# Substitutions in a nanobody against a halobacterial nucleotidyltransferase domain

## The target surface

The binder, a nanobody, covered a patch of loops and helices on a nucleotidyltransferase domain-containing protein from Halobacteria. The patch mixed exposed nonpolar side chains with acidic and basic ones.

Target sequence: MRLSETNLRRLRDLCLEHYREEESNIRSIILYGGAAKNFVGDEHEPGDFDLNVFFSDQASISSTHGRPEIIGEYDDLEVEVMRNRVPDGMSVRQYVEAQDSKRWRRIREEPIVCIYPGIKRETWE

Starting nanobody sequence: QVQLQESGGGLVQAGGSLRLSCAVSGIIFRIYTFYWYRQAPGKQRELVAIIGTEGRIAYADSAKGRFTISRDNTKNTVYLQMDNLKPEDTAVYYCNAQDDDGSYWGQGTQVTVSS

This is the structural model for those sequences.
Amino acid sequence: MRLSETNLRRLRDLCLEHYREEESNIRSIILYGGAAKNFVGDEHEPGDFDLNVFFSDQASISSTHGRPEIIGEYDDLEVEVMRNRVPDGMSVRQYVEAQDSKRWRRIREEPIVCIYPGIKRETWE
Amino acid sequence: QVQLQESGGGLVQAGGSLRLSCAVSGIIFRIYTFYWYRQAPGKQRELVAIIGTEGRIAYADSAKGRFTISRDNTKNTVYLQMDNLKPEDTAVYYCNAQDDDGSYWGQGTQVTVSS
């Protein structure tokens, strides 16, 4: 299966609906993991859809510490979200690059696709 | 039995300086990213600064130009140097370390800046 931009727009919409009360505070939605690899041309079959959602610090949500939030399913696969509050004056790139946990290093070393506000490869916002 | 112990808070006049310390035990210090957060009464806890294992640093706007985060891997200690303090900086300051499965928090140290 090869993911298309139509698939990415549906993932975006699922995520925006889930966070509809905070939509104005969403800075970007980033697809990573196997689905991102699949979209950019790798033949990986995704086992789930992994998203990082970056919020302004005006949002009333908390950053995820620990396991991702499961926000629903798409094509019978779970859609998992890590929430991130990014302070004013800090770019999403700065926020991500300052973090050196095993999870963040893996994410930075593999393909990513921004799917909100627009679809663009290899960018955080 | 991870322990993060903040110290160095107190009362200071506007324009003054304080240096916060966070002493860390029970983890392998050199492989963790550390954070300073603060929480003023009636507000959400907000991120102030991040320092990674290789010394990469990020600051919130409220801290830029006035606060400096640093770490000393030989003392297992994270620091926040706060200069040119303002009444708006009054808050409880928390040290935080994170891994993939969760986070560790200190108990906090009170910083009070009088005008």
């Amino acid at each position: 299966m090869r993911l298309s931009e139509t698939n990415l727009r549906r993932l975006r919409d699922l995520c925006l609906e889930h966070y509809r009360e905070e939509e104005s505070n969403i800075r970007s939605i980033i697809l990573y993991g196997g689905a991102a690899k699949n979209f950019v041309g790798d033949e990986h079959e995704p086992g789930d859809f992994d998203l990082n959602v970056f919020f302004s610090d005006q949002a009333s949500i908390s950053s995820t510490h620990g396991r991702p939030e499961i926000i629903g399913e798409y094509d019978d696969l779970e859609v998992e979200v890590m929430r991130n509050r990014v302070p004013d004056g800090m770019s999403v790139r700065q926020y991500v690059e300052a973090q050196d946990s095993k999870r963040w290093r893996r994410i930075r070393e593999e393909p990513i696709v921004c799917i909100y506000p627009g679809i663009k490869r290899e960018t955080w916002e | 039995q991870v322990q993060l112990q903040e110290s160095g808070g107190g009362l200071v006049q506007a324009g003054g300086s304080l240096r916060l310390s966070c002493a860390v035990s029970g983890i392998i210090f050199r492989i963790y990213t550390f954070y300073w957060y603060r929480q003023a009464p009636g507000k959400q806890r907000e991120l102030v600064a991040i320092i990674g294992t290789e010394g990469r640093i990020a600051y919130a706007d409220s801290a830029k130009g006035r606060f400096t985060i640093s770490r000393d891997n030989t003392k297992n200690t994270v620091y926040l140097q706060m200069d040119n303090l303002k009444p708006e900086d009054t808050a409880v300051y928390y040290c935080n370390a994170q891994d993939d499965d969760g986070s560790y928090w200190g108990q906090g140290t009170q910083v009070t800046v009088s005008s």

Residues are numbered sequentially along each chain, not by an antibody scheme. The nanobody's framework lay along the target's P87–G89 loop, its CDR1 and CDR2 loops faced the stretch from M90 to D100, and CDR3 reached H65, K102 and R103. Both chains had an aspartate at position 100.

All structures and binding outcomes here are a computer model's predictions about the interface, not measurements. Each candidate was made from the working design, the best up to that point, and compared with it.

## CDR3 near target H65, and CDR1

The first candidate, Q98V, replaced a CDR3 glutamine that hydrogen-bonded to target H65. It was computed to be strongly unfavorable, and the model could not place the nanobody reliably. Valine is short, branched and nonpolar, and may have been a poor match for this polar site.

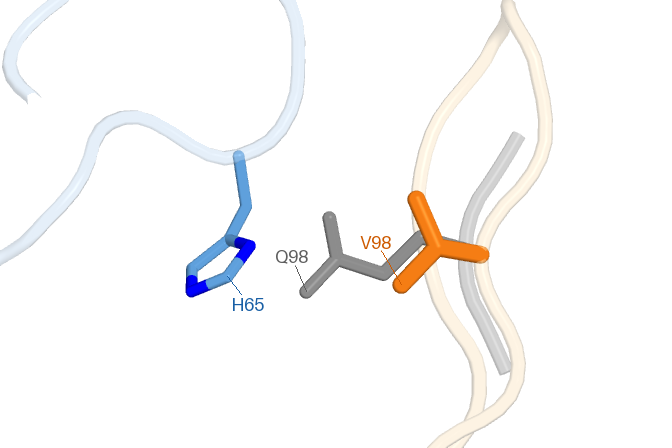
Q98V overlaid on the earlier design's pose near target H65, with the old side chain in gray, the new one in orange and target residues in blue. Only one of the repeated predictions is pictured each time, with dashes for its possible hydrogen bonds; the text goes by what most predictions agree on, which may be fewer bonds.

Q98R exchanged the same glutamine, with its bond to target H65, for a longer, positively charged residue. This candidate ranked worse and also lacked a dependable pose. Together, the two results suggested that glutamine's moderate size and neutral amide suited the position.

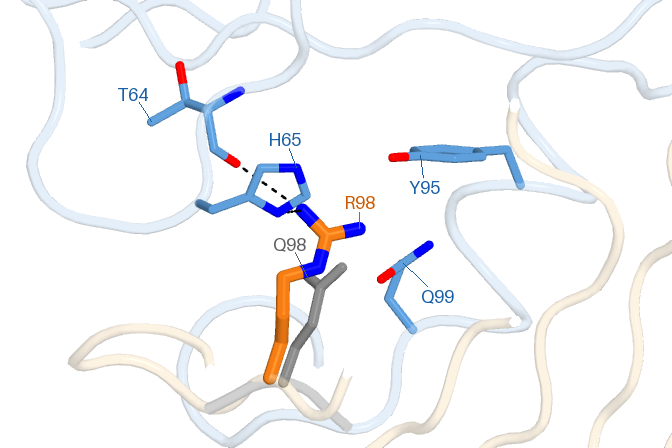
Q98R with target T64, H65, Y95 and Q99.

R30S removed a CDR1 arginine that had no consistent contact with the target. The substitution was predicted to be advantageous and entered the working design. The serine made no stable contact either, but binder T33 now packed against target Q99. The benefit may have been indirect, through a shift in CDR1.

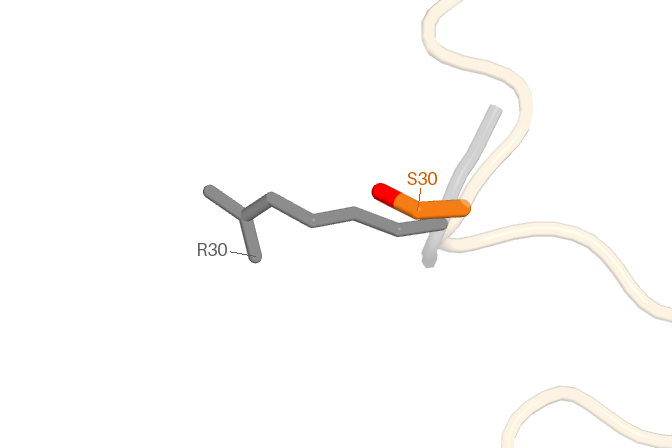
R30S, with no target residue near enough to be drawn.

## CDR1 and CDR2 along target E97–D100

In the working design, CDR2 residue R56 sat near the like-charged target R108, and R56Y replaced it with an uncharged aromatic. The predicted damage was large, and no credible pose emerged. Any relief from repulsion was apparently outweighed, perhaps because a flexible cation suited nearby target E97, with which R56 had formed a salt bridge in the starting design.

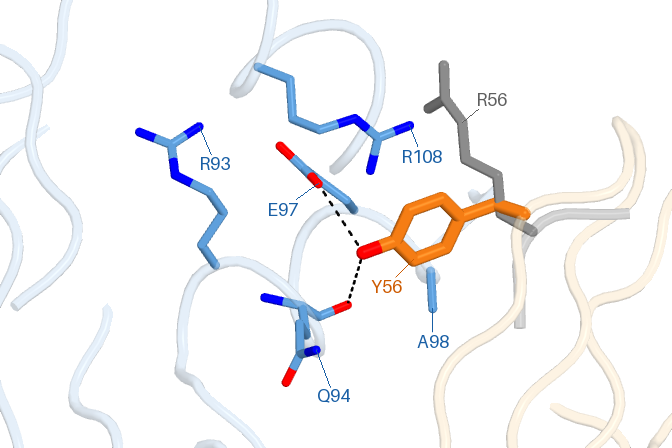
R56Y among target R93, Q94, E97, A98 and R108.

T33S/T53S removed a methyl group from each of two threonines. Binder T33 had packed on target Q99 and bonded to the backbone of target D100, while binder T53 had packed on that aspartate and hydrogen-bonded to it through both backbone and side chain. The pair was computed to be highly favorable and was carried forward.

S33 now bonded to the backbone of target A98 and D100 and to the D100 side chain, and S53 kept the threonine's hydrogen bonds. Binder R56 gained packing on target E97, while binder Q98 lost its bond to H65, which was evidently dispensable. The smaller residues probably let the hydroxyls fit more closely around the target loop, although neither substitution could be credited alone.

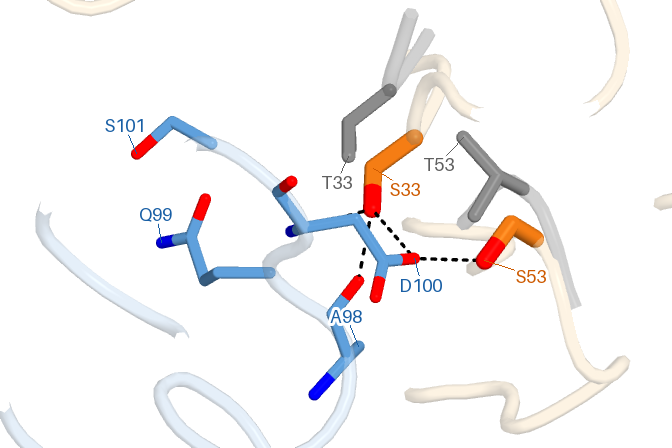
T33S/T53S beside target A98, Q99, D100 and S101.

## CDR3 and CDR2 around target A98–R105

Binder D100, in CDR3, hydrogen-bonded to target S101, packed on K102 and R103, and made hydrogen bonds with R103 involving both backbones. D100N kept its shape but removed its charge, and ranked far worse. Asparagine retained the bonds to R103 but lost the packing there and the bond to S101. Binder S33 also lost its bond to the target D100 side chain, and new contacts from binder R45, R56 and D61 did not compensate. A negative charge appeared to matter beside these two basic target residues.

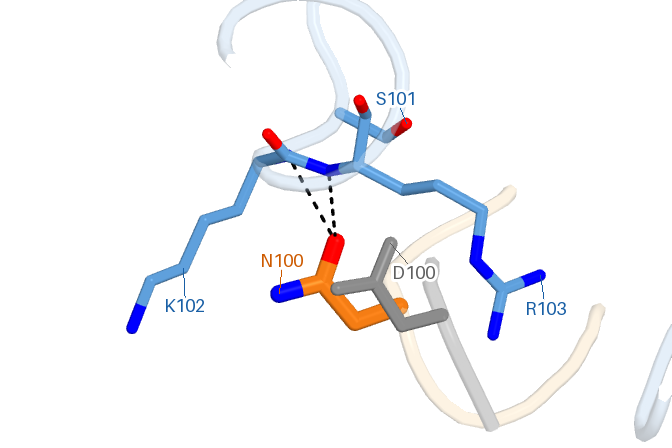
Binder D100N with target S101, K102 and R103.

G52S/Q98V altered a CDR2 glycine that grazed target A98 and D100, along with the CDR3 glutamine, now only marginally in contact with target H65. The combination was predicted to be very damaging and left the binding pose uncertain. Q98V had done the same alone, so the result said little about the serine.

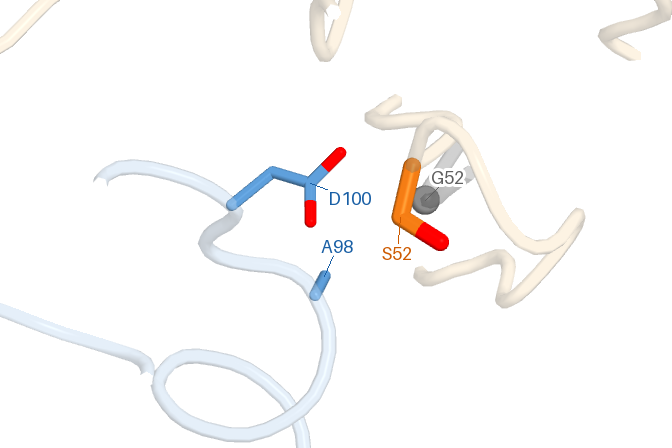
The G52S substitution with target A98 and D100.

S53R put a long cation in place of the serine that bonded twice to target D100. Computed binding fell sharply. The arginine kept the backbone bond and packed on the aspartate, but lost the side-chain bond and came close to target R105. Binder S33, L47 and R56 each lost a contact as well. Bulk and charge repulsion probably both disturbed the fit.

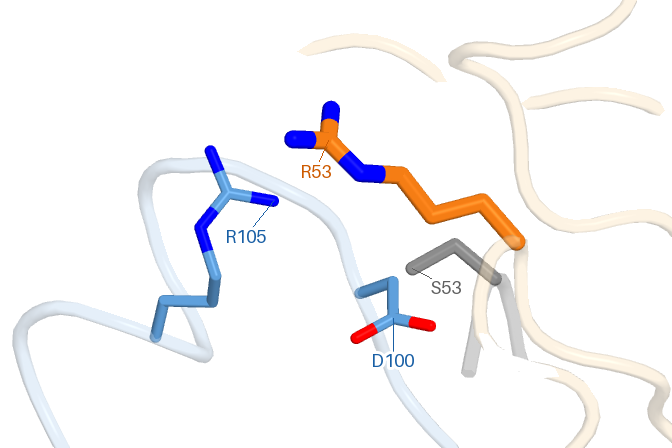
S53R with target D100 and R105.

I50V/D100E shortened a CDR2 isoleucine that packed on target M90, Y95 and A98, and lengthened the CDR3 aspartate that engaged target S101–R103. This candidate ranked much worse, without a trustworthy pose. Thinner hydrophobic packing, a displaced carboxylate or both could have been responsible.

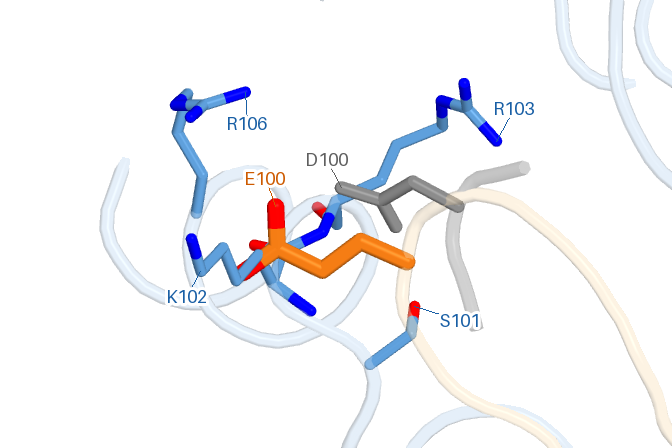
Binder D100E overlaid on the earlier design's pose, with target S101, K102, R103 and R106.

## The interface rim and the central loops

Y59L/D101M changed two peripheral residues: binder Y59 brushed target G89 and M90, and binder D101 brushed target G66. The pair was predicted to be tolerated, ranking about level, and was not adopted. Leucine remained as loosely engaged as tyrosine, and methionine only skimmed target H65 and G66. Neither seemed close enough to gain useful packing.

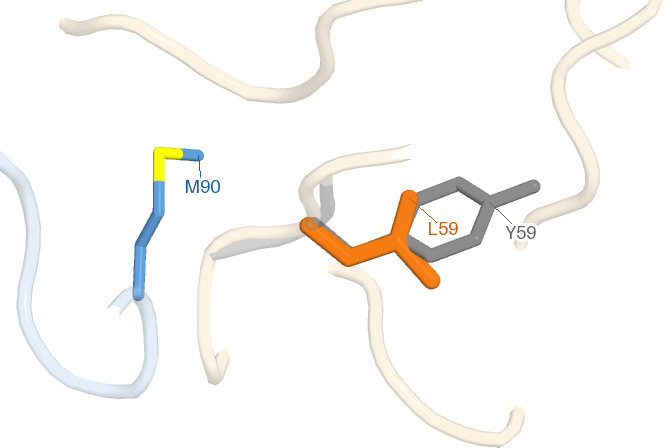
The Y59L substitution beside target M90.

S53A/R56W removed the CDR2 hydroxyl bonded to target D100 and replaced the arginine that packed on target E97. The computed effect was strongly unfavorable, and the model found no convincing placement. The lost hydrogen bond and the bulky ring were both plausible causes, the latter consistent with R56Y.

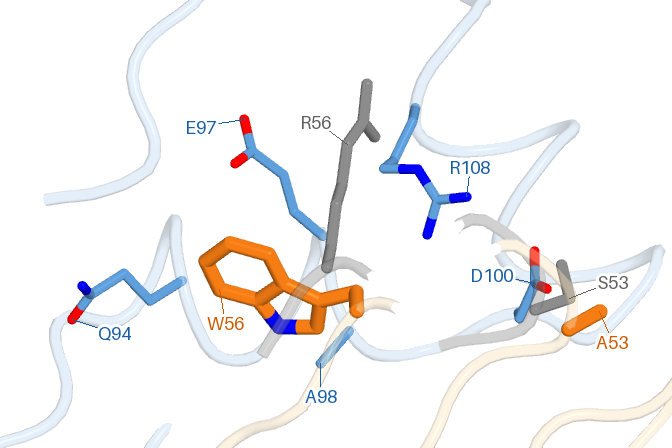
S53A/R56W with target Q94, E97, A98, D100 and R108.

S103E introduced an acid at a CDR3 serine that rested against target H65. It ranked worse. The glutamate kept the packing and added a hydrogen bond to H65, so the contacts did not explain the decline.

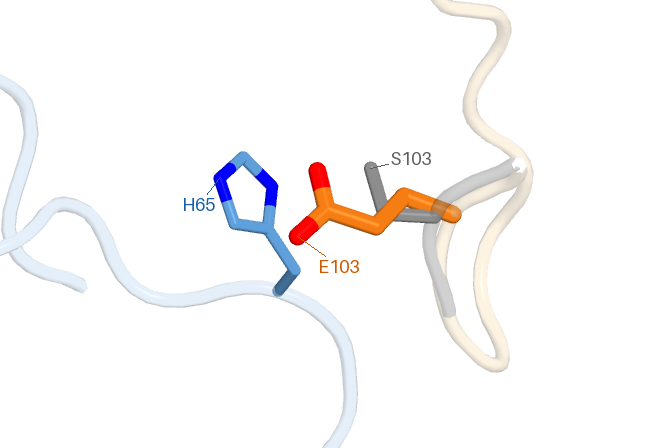
S103E next to target H65.

S33T/D100S restored the threonine where binder S33 bonded to target A98 and D100, and removed the CDR3 carboxylate beside target S101–R103. A large loss of binding was predicted. T33 returned to its earlier contacts, with just one hydrogen bond, and binder S100 made only glancing contact with target R103. Binder I50, G52 and E54 gained contacts while L47 and R56 lost some. Weakening two polar sites together likely outweighed those gains.

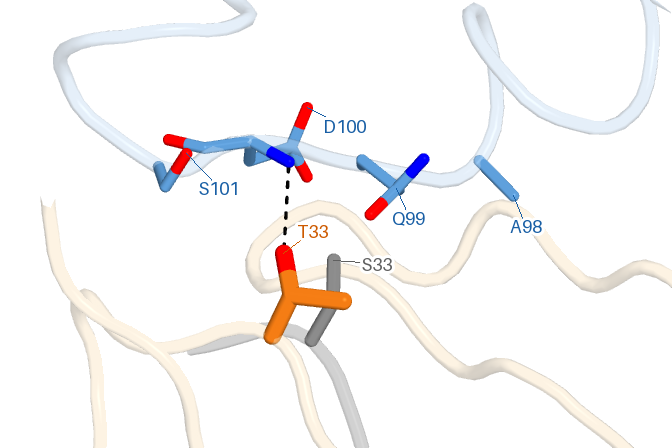
The S33T substitution with target A98, Q99, D100 and S101.

Y59F deleted the hydroxyl of the binder tyrosine lying at the edge of target G89 and M90. The change was computed to be unfavorable. Phenylalanine made the same faint contacts, and leucine, which also lacks a hydroxyl, had been tolerated alongside D101M, so the cause remained unclear.

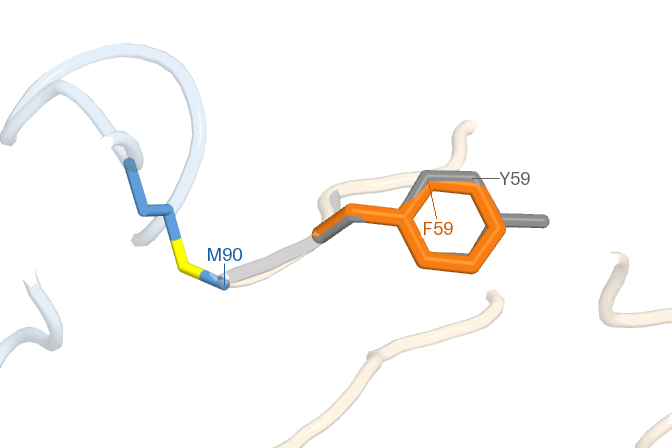
Y59F beside target M90.

D100A cut the CDR3 aspartate that engaged target S101, K102 and R103 back to a methyl group. The candidate ranked far below the working design and could not be positioned with confidence. As with D100N, the likeliest reason was the missing carboxylate.

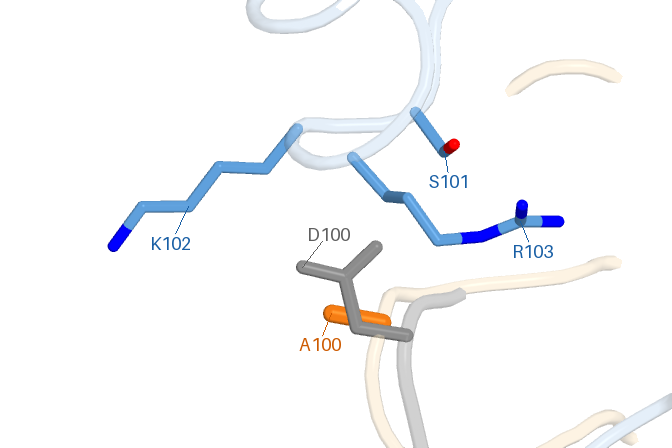
Binder D100A with target S101, K102 and R103.

## CDR residues facing target A98–S101

G52K/D99Y enlarged two lightly engaged binder residues, G52 near target A98 and D100, and D99 near target S101. It was predicted to be severely damaging, and no reliable complex resulted. Lysine may have been too long for the space over the glycine, but the tyrosine's share could not be separated.

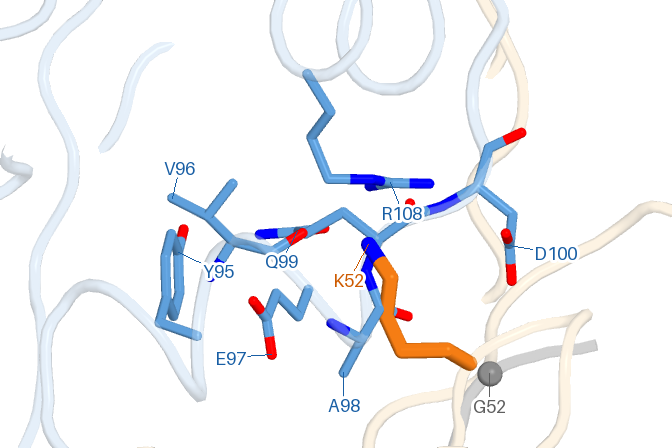
G52K overlaid on the earlier design's pose, with target Y95–D100 and R108.

G52S was then made alone, at the same glycine bordering target A98 and D100. It ranked better and joined the working design. The serine packed on target A98, and binder S33 gained packing and a backbone hydrogen bond with target D100. A small side chain apparently filled a gap without crowding its neighbors. This also pointed to Q98V as the liability in the earlier pair.

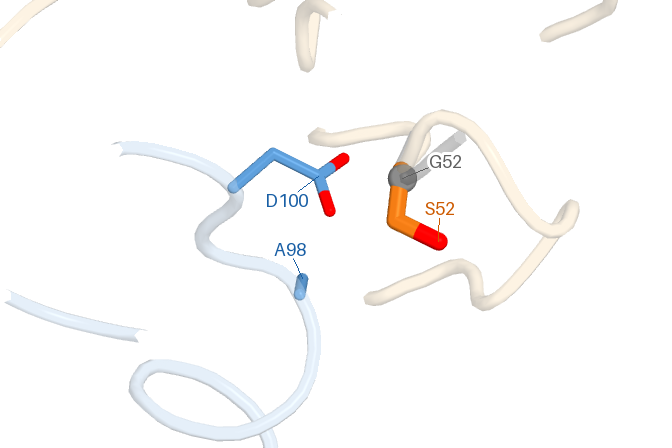
G52S with target A98 and D100.

Y35E replaced a binder tyrosine that both packed on and hydrogen-bonded to target Q99. The model computed an unfavorable effect. Glutamate kept a hydrogen bond but not the packing, and binder S33 lost three hydrogen bonds to target A98 and D100. The ring probably helped hold the target loop against CDR1.

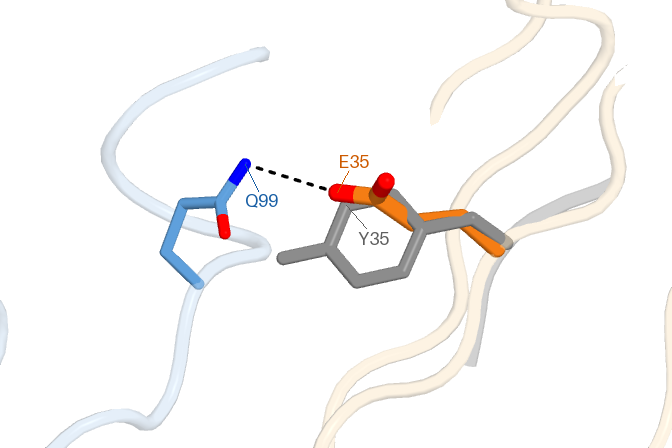
Y35E next to target Q99.

S33L/Y35K changed both the binder serine bonded to target A98 and D100 and the tyrosine lying on target Q99. This candidate ranked far worse, and its pose was unresolved. Leucine offered no hydroxyl and lysine no ring, and either loss could have mattered.

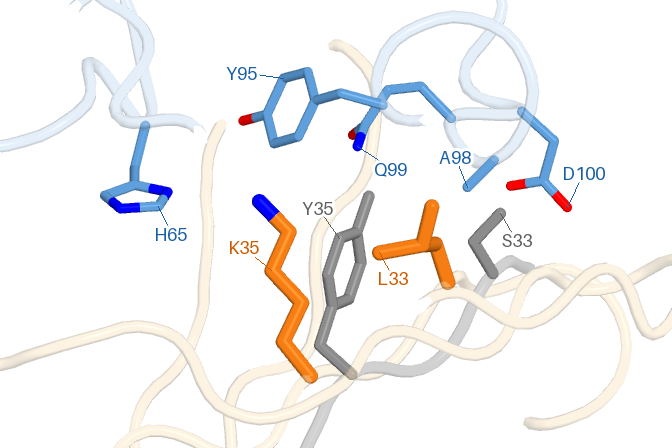
S33L/Y35K with target H65, Y95, A98, Q99 and D100.

## What the target surface favored

The best design carried R30S/T33S/G52S/T53S. It ranked far better than the start, and its interface was predicted with confidence.

Final nanobody sequence: QVQLQESGGGLVQAGGSLRLSCAVSGIIFSIYSFYWYRQAPGKQRELVAIISSEGRIAYADSAKGRFTISRDNTKNTVYLQMDNLKPEDTAVYYCNAQDDDGSYWGQGTQVTVSS

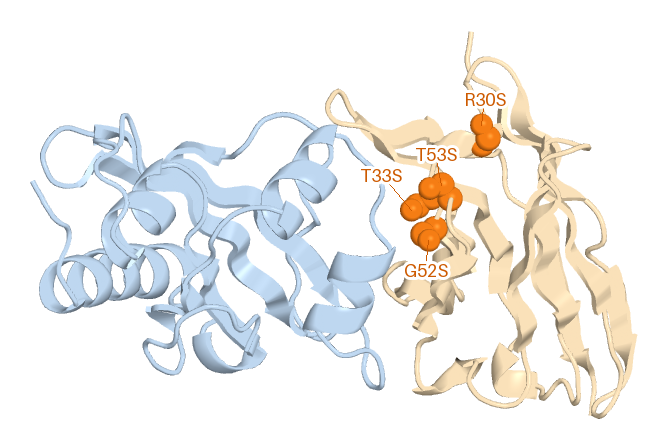
The final complex, with the target in pale blue, the binder in pale orange and side chains that differ from the start as orange spheres.

The predictions favored small hydroxyl residues at binder positions 33, 52 and 53, fitted around target A98 and D100, with S53 also bonding to target R105. They favored an aromatic ring at binder 35 against target Q99, arginine at binder 56 against target E97, and aspartate at binder 100 beside target S101–R103. Glutamine was preferred at binder 98, and serine over arginine at binder 30, away from the target.

Binder L47, I50, A58 and A60 covered the largely nonpolar patch of target P87, M90 and Y95, while binder D61 and K64 bonded to the D88–G89 backbone. None of these was tested alone.

The predictions argued against long or bulky side chains near target A98–D100, a positive charge near target R105, an aromatic at binder 56, and neutralizing binder D100. An extra hydrogen bond at the rim, from binder 103 to target H65, brought no predicted benefit.